# Design review: a minibinder against a Bacillota cytoplasmic protein

The target is a cytoplasmic protein from Bacillota, or possibly one domain of it.

Target sequence: MKIRDLLPIGSIVRLKDGEKRLMINGIMQSDASGDGKEYNYLGILYPEGHIGDQFQYLFNHEDIKEIVFRGYEDIERTEFLDKLTKLYEQ

Starting binder: GSIILIVIDKDGNEVTGTIPLDAPEITATLENDDVKAFVTLKILKEDGEYLVKIKVRDLNDGTLSQTIILLPPDDDEDPPTVRIRLQRVV

This is the structural model for those sequences.
């Protein structure tokens, strides 16, 4: 998955293994395993929002069944993703 | 450039350290009586700004957190503060 192709934060999705909607509020996040495995997204429950650390879900783009709403995009986001891409390639 | 890191464990205990941003990758251990955290930073400096990817591992329970921050232009007299909350491993 290319960083430039990630969904914007604020996007609302459903995962293949569930019907509850999640809002993406983080990208390129690591899980708690010792090996530092990275996931494309961190999501929280929609519409509840952040209601505790135990209600945060790590997933990849291929886990998404449906994009319910695509979040806000602008040039500031594009420039951030370009810098993030450079960080990963260095 | 530098940043002040505050790492907060699941119980609300805090450890603080100042990290110089003088290499593309920096590691540090932040430790007090309550918290021991291993911190890895990957750093891109571009256009007078810093993009910093921070991984924090709680060495007491193995909790891992990752934060990606775009920092303001370099100001050695007033380093920005970054607060990182560790997630519980379940």
């Amino acid at each position: 998955m290319k960083i430039r192709d990630l969904l914007p934060i604020g996007s609302i999705v459903r995962l293949k293994d569930g019907e509850k909607r999640l809002m993406i509020n983080g990208i390129m996040q690591s899980d708690a395993s010792g090996d530092g495995k990275e996931y494309n997204y961190l999501g929280i429950l929609y519409p509840e929002g952040h209601i505790g650390d135990q209600f945060q879900y790590l997933f990849n783009h291929e886990d998404i069944k449906e994009i319910v709403f695509r979040g806000y995009e602008d040039i500031e986001r594009t420039e951030f993703l370009d810098k993030l891409t450079k960080l990963y390639e260095q | 450039g530098s940043i002040i890191l505050i790492v907060i464990d699941k119980d609300g205990n805090e450890v603080t350290g100042t990290i110089p941003l003088d290499a593309p990758e920096i590691t540090a251990t932040l430790e007090n009586d309550d918290v021991k955290a291993f911190v890895t930073l990957k750093i891109l400096k571009e256009d007078g700004e810093y993009l910093v990817k921070i991984k924090v591992r709680d060495l007491n329970d193995g909790t891992l957190s990752q934060t990606i921050i775009l920092l303001p232009p370099d100001d050695d007299e007033d380093p920005p503060t970054v607060r990182i909350r560790l997630q519980r491993v379940v």

All structures and changes in binding described here are predictions, not measurements.

## Trial 1: L64F/Q66R/L70N

L64F/Q66R/L70N is far inferior by the score to the starting design, which remains the template. In the template, binder L64 rests against target S30 and A32, binder Q66 hydrogen-bonds to target S30, E38 and the M28 backbone, and binder L70 grazes target K83. The variant cannot be placed reliably, so crowding by the larger side chains is only a guess.

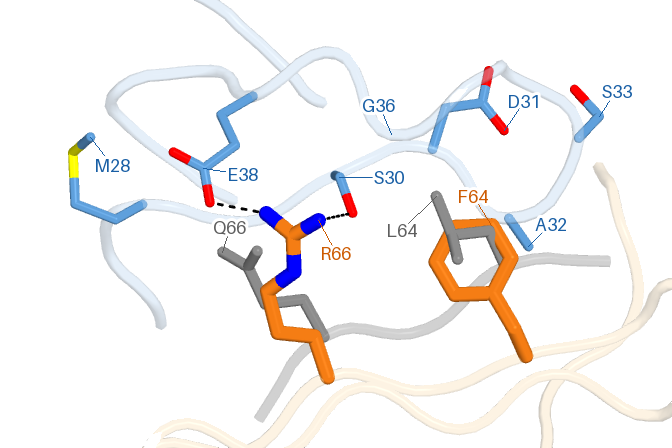
Binder Q66R and L64F near target M28, S30, A32 and E38, with old side chains gray, new ones orange and target residues blue. Each close-up shows one of several predicted models, with close polar atoms joined by dashes; the text counts only contacts that most of the models share.

## Trial 2: L44F/L64A

By the score, L44F/L64A is inferior to the template. On strand 4, binder F44 keeps leucine's contacts with target K83 and K86 and adds L87. The binder's shortened loop residue A64 loses target S30 and scarcely reaches A32. That lost packing may be the cost, though neither change is isolated.

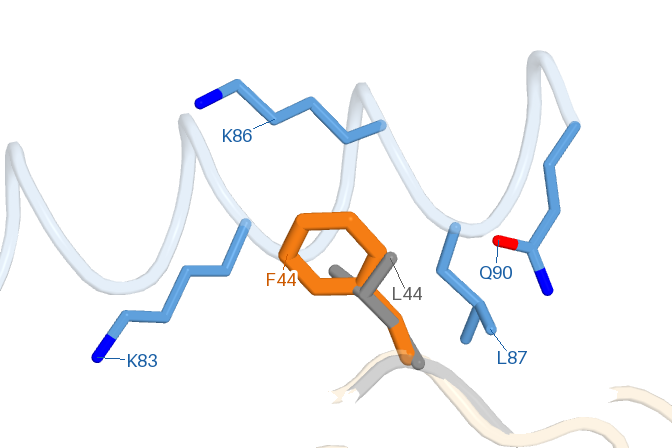
Binder L44F beside target K83, K86, L87 and Q90.

## Trial 3: L44I

L44I alone is far inferior by the score. Binder L44 lies against target K83 and K86, whereas the isoleucine variant has no dependable placement. Size and hydrophobicity hardly differ, which suggests that side-chain shape matters here.

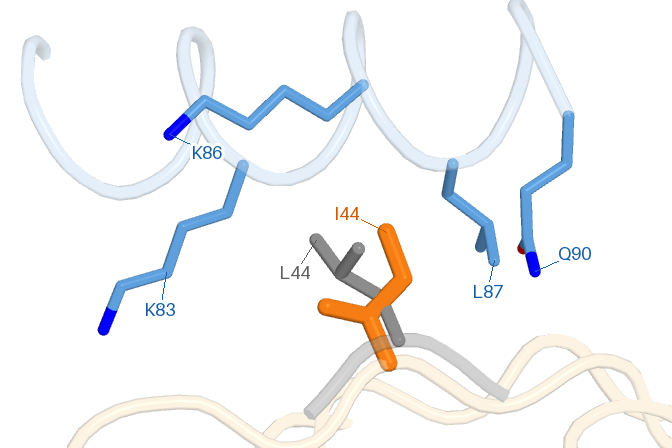
Binder L44I with target K83, K86, L87 and Q90.

## Trial 4: V90A

V90A is level with the template by the score and is not kept. The binder's terminal valine has no lasting target contact, and alanine only brushes target Q54, Q56, Y57 and L58, so the position seems to contribute little.

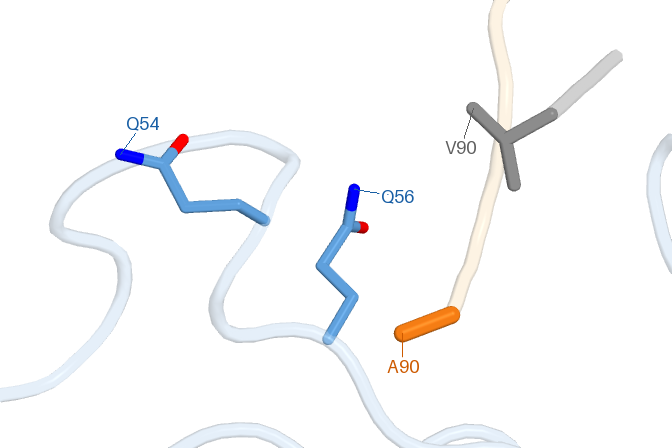
Binder V90A near target Q54 and Q56, with the old binder superimposed on the new pose.

## Trial 5: K42W/K53E/I68T

With K42W/K53E/I68T, the design is far inferior by the score. Binder K53 starts with a salt bridge to target E38 and a hydrogen bond to Y88; binder I68 meets target F80 and L84, and binder K42 skims target L87. The variant's position is uncertain. Charge repulsion from target E38 and a poorer hydrophobic fit are both plausible causes.

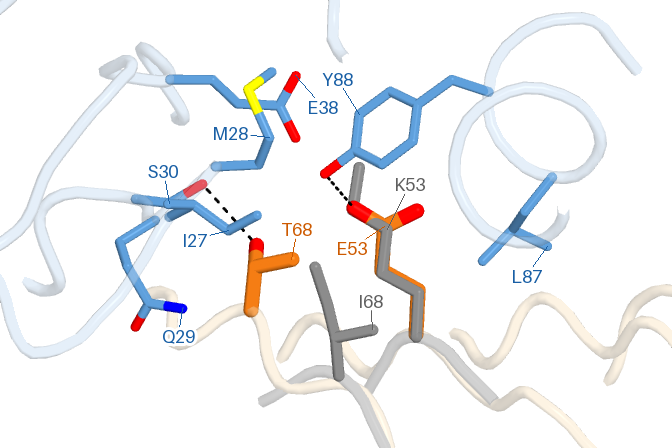
Binder K53E and I68T among target I27, M28, E38, L87 and Y88.

## Trial 6: E46L/L64H/I68V

E46L/L64H/I68V is inferior by the score. Binder L46 cannot make glutamate's salt bridge to target K86, and binder L44 slips off target K83. Binder H64 trades packing against target S30 for a backbone hydrogen bond with A32, while binder V68 retains target F80 and L84. The missing salt bridge may outweigh the new bond.

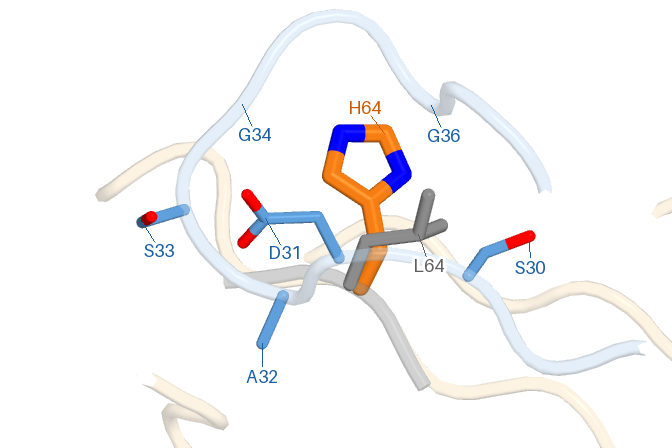
Binder L64H along target S30, D31, A32 and S33.

## Trial 7: K42R

K42R is superior by the score and enters the template. On strand 4, binder R42 settles against target L87, which lysine only skims, perhaps because arginine offers more reach and a broader surface. Hydrogen bonds also rearrange: binder K53 and K55 take over the target M28 backbone and S30 from binder Q66, and binder R57 gains the target A32 backbone. The benefit may therefore be partly indirect.

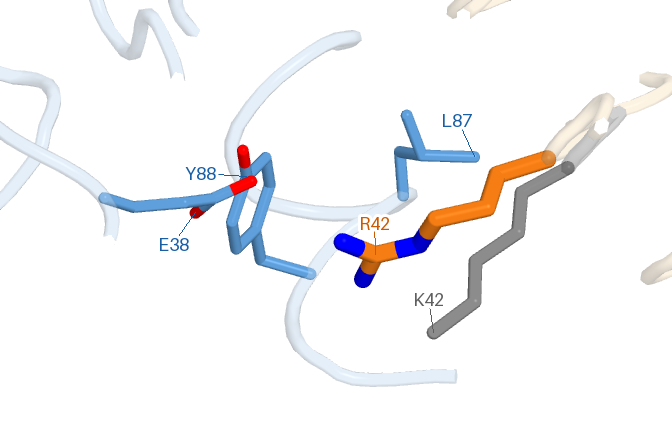
Binder K42R near target E38, L87 and Y88.

## Trial 8: K53I/S65N

Against the new template, K53I/S65N is inferior by the score. On strand 5, binder I53 lies against target L87 and Y88 but gives up lysine's polar bonds to target M28, E38 and Y88. Binder K55 and R57 lose their hydrogen bonds too, and binder N65, like the serine, finds no stable partner. The new packing apparently does not repay these losses.

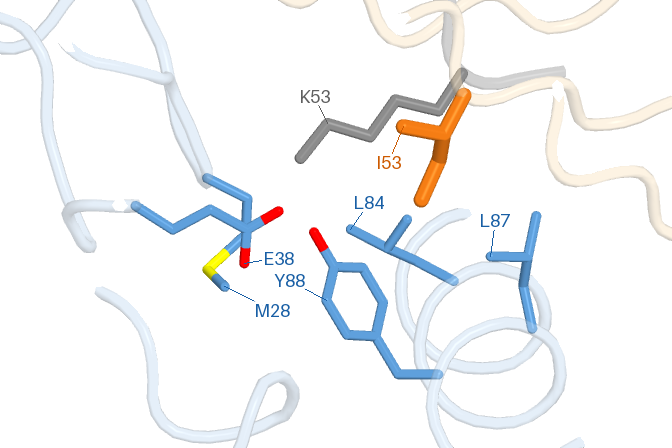
Binder K53I among target M28, E38, L84, L87 and Y88.

## Trial 9: L44E

L44E leaves the design far inferior by the score. Binder L44 covers target K83, K86 and L87 in the template; with glutamate, no trustworthy complex emerges. Although the lysines might seem to invite an acid, this position probably faces their hydrocarbon stems rather than their charged tips.

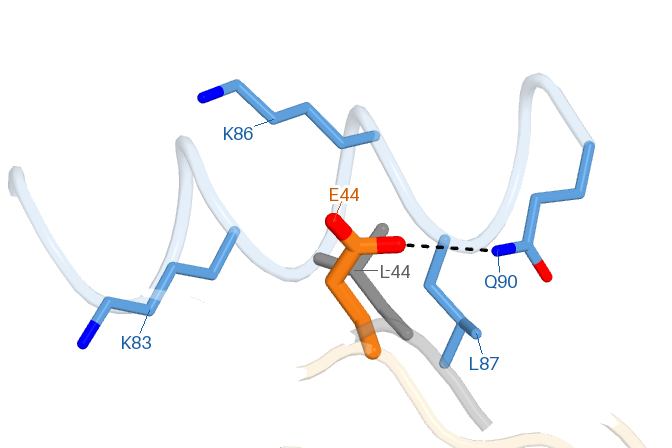
Binder L44E next to target K83, K86, L87 and Q90.

## Trial 10: S65N/P72F/Q87E

S65N/P72F/Q87E is superior by the score, and all three changes carry forward. Unlike serine, binder N65 now hydrogen-bonds to the backbone of target S30 and D31 and touches A32. More of strand 6 engages, with binder T67 meeting target Q29 and S30 and binder I69 reaching target F80. Binder E87 keeps its contact with target D53 and adds a hydrogen bond to Q56.

Neither proline nor phenylalanine at binder position 72 holds a target contact, but removing proline could regularize the strand. No single change can be credited.

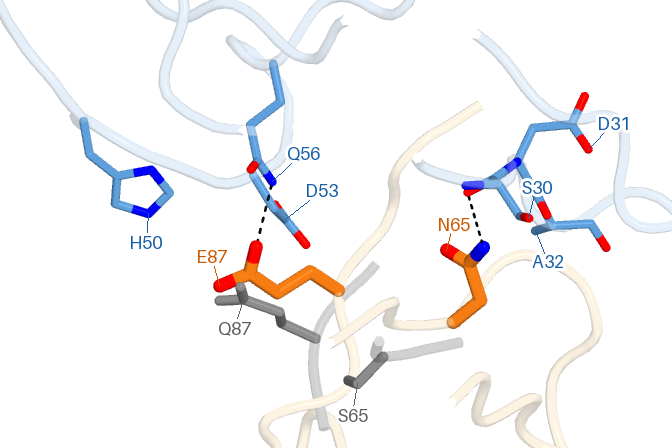
Binder Q87E and S65N with target S30, D31, A32, D53 and Q56.

## Trial 11: K55H/T63M/T67H

By the score, K55H/T63M/T67H is far inferior. Binder positions 55 and 63 remain marginal contacts. Binder H67 keeps threonine's interactions and adds packing and hydrogen bonding with target S30, while binder N65 loses its bonds to the target backbone. Histidine may disturb the fit along this target loop, but the contacts do not fully explain so large a drop.

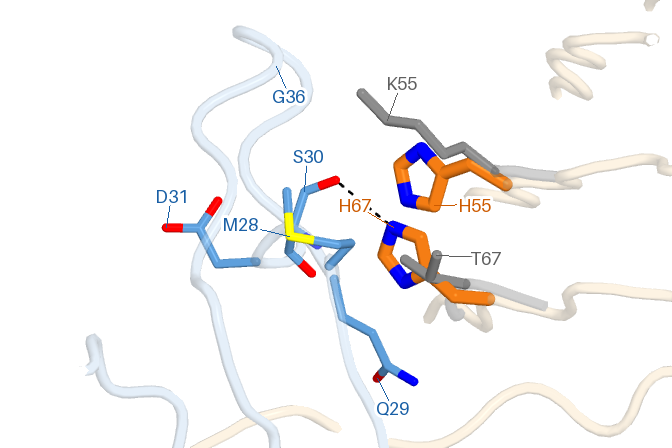
Binder T67H and K55H near target Q29, S30, D31 and G36.

## Trial 12: P24L/I43E/R88Y

P24L/I43E/R88Y is far inferior by the score. In the template, binder I43 and R88 use their backbones to bond to target Q90 and D53 respectively, and binder P24 just reaches target Q90. The variant has no reliable placement. Backbone bonds need no particular side chain, so damage to the binder's own fold is one possibility.

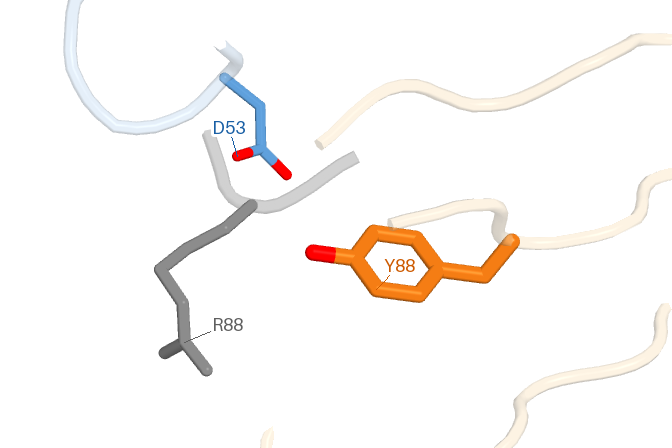
Binder R88Y beside target D53, with the variant superimposed on the template's pose.

## Trial 13: I43L/E46Q/R57S

I43L/E46Q/R57S proves inferior by the score. Binder L43 preserves the backbone bond to target Q90, but neutral binder Q46 loses the salt bridge and most contact with target K86. Binder S57 gives up faint contacts with target A32 and S33. As in trial 6, removing the charge at binder position 46 is a likely cost, though not an isolated one.

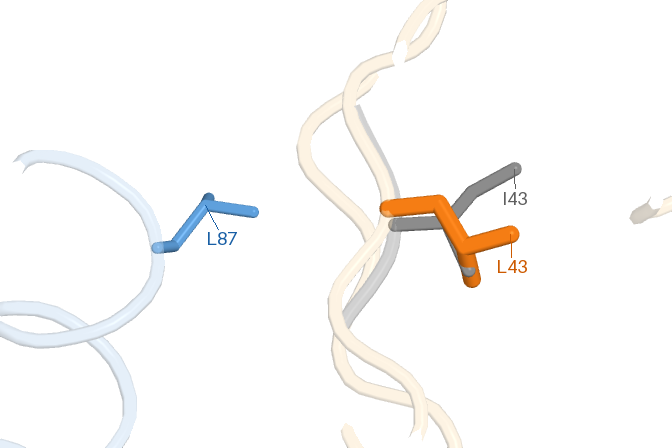
Binder I43L near target L87.

## Trial 14: L44V/L51D/I69Y

The L44V/L51D/I69Y variant is far inferior by the score. Together, binder L44, L51 and I69 cover the target helix at F80, K83, L84, K86 and L87. No convincing complex is predicted after the changes. Burying aspartate against this hydrophobic face is probably costly, and valine shares the branching near the backbone seen in L44I.

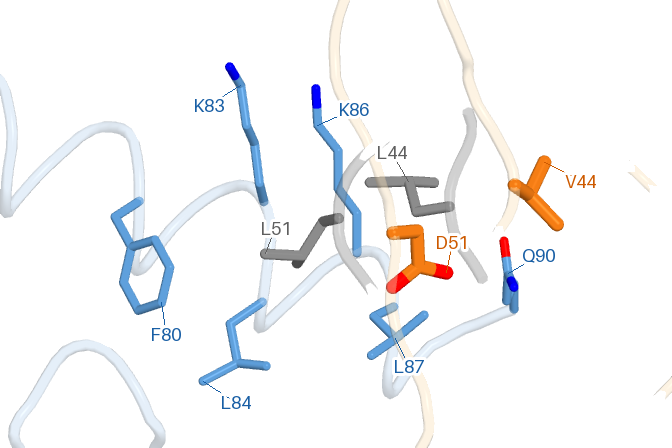
Binder L51D and L44V against target F80, K83, L84, K86 and L87, with the variant overlaid on the template's pose.

## Trial 15: I4T/K53I

I4T/K53I is superior by the score and becomes the template. Binder I53 exchanges lysine's polar bonds for hydrophobic contact with target L84, L87 and Y88. This time binder K55 takes over the salt bridge to target E38 and hydrogen-bonds to S30. That compensation, absent in trial 8, may explain the different outcome. Binder position 4 has no persistent target contact before or after, though an indirect effect remains possible.

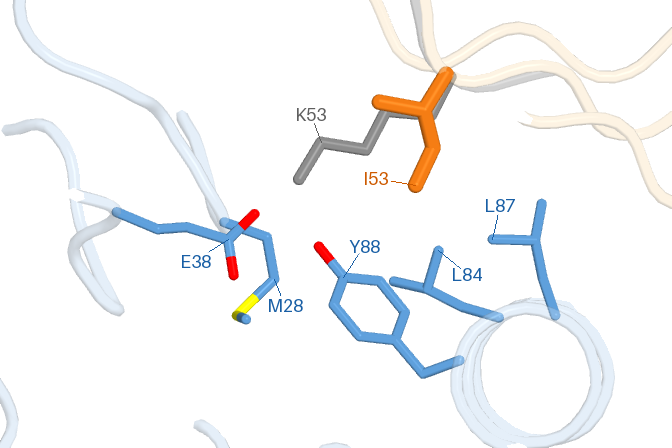
Binder K53I with target M28, E38, L84, L87 and Y88.

## Trial 16: N65S

The reversion N65S is about even with the template by the score, so N65 stays. Binder S65 still rests against target A32 but lacks the bonds to the S30 and D31 backbone. Those hydrogen bonds appear dispensable in this template.

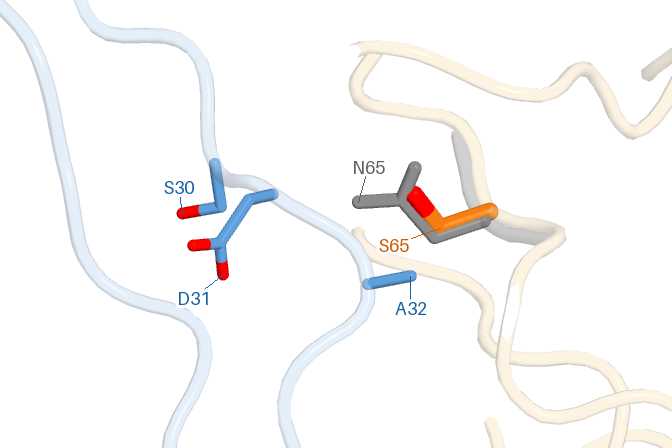
Binder N65S beside target S30, D31 and A32.

## Trial 17: L44M/I53S

L44M/I53S comes out far inferior by the score. Binder M44 keeps target K83 and L87 and adds K86, but small, polar binder S53 loses target L84 and hardly reaches L87 and Y88. Binder E87 also sits close to the like-charged target D53. Uncovering the hydrophobic patch is a likely cause, although methionine may share the blame.

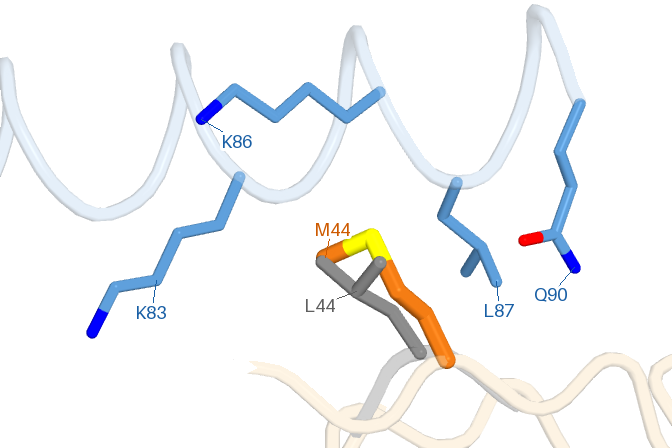
Binder L44M near target K83, K86, L87 and Q90.

## Trial 18: L44R/L51W/T67Y

By the score, L44R/L51W/T67Y is far inferior. Binder L44 and L51 together fit against target K83, L84 and L87, and binder T67 against target Q29 and S30. The variant cannot be positioned with confidence. Its bulkier side chains may crowd the interface, and arginine may repel the target's lysines.

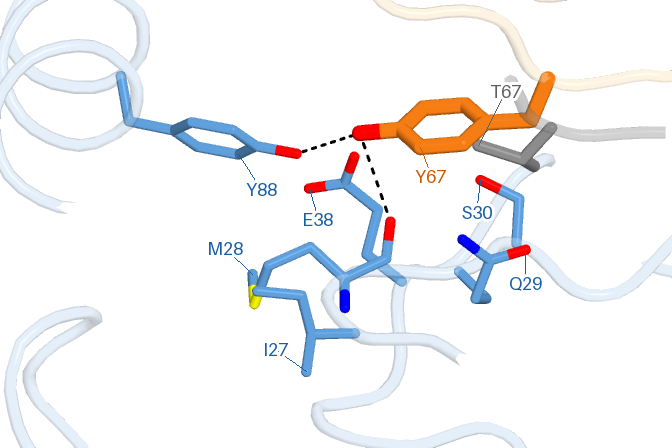
Binder T67Y among target I27, M28, Q29, S30, E38 and Y88.

## The resulting design: I4T/K42R/K53I/S65N/P72F/Q87E

The best design is the template from trial 15. It is far superior to the start by the score, and its interface is predicted with confidence.

Final binder: GSITLIVIDKDGNEVTGTIPLDAPEITATLENDDVKAFVTLRILKEDGEYLVIIKVRDLNDGTLNQTIILLFPDDDEDPPTVRIRLERVV

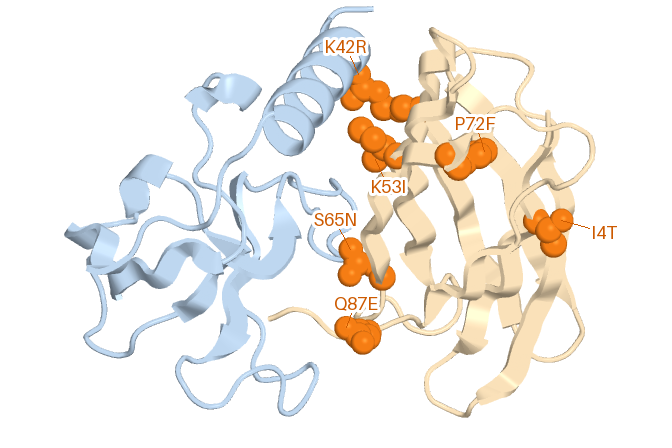
The whole final complex, with the target pale blue, the binder pale orange and side chains that differ from the start as orange spheres.

## What the predictions favor

On the target helix, the predictions favor medium-sized aliphatic side chains over F80, K83, L84, L87 and Y88, supplied by binder L44, L51, I53 and I69. Leucine is preferred at binder position 44, where even isoleucine is far inferior by the score. Alongside these, binder R42 suits target L87, and binder acids E46 and E49 pair with target K86 and K83 respectively.

Target E38 appears to want a positive partner: binder I53 is favored in the design where binder K55 fills that role. The target loop from Q29 to A32 accommodates compact polar residues, with threonine at binder position 67 and asparagine or serine at 65. In the binder's tail, E87, the R88 backbone and V89 extend the interface to target D53, Q56 and L58.

The predictions disfavor charge or β-branching at binder position 44. Less certainly, because the changes come in groups, they also argue against neutralizing binder E46, putting an acid or a small polar residue in the hydrophobic patch, and placing bulky rings at binder positions 51 and 67.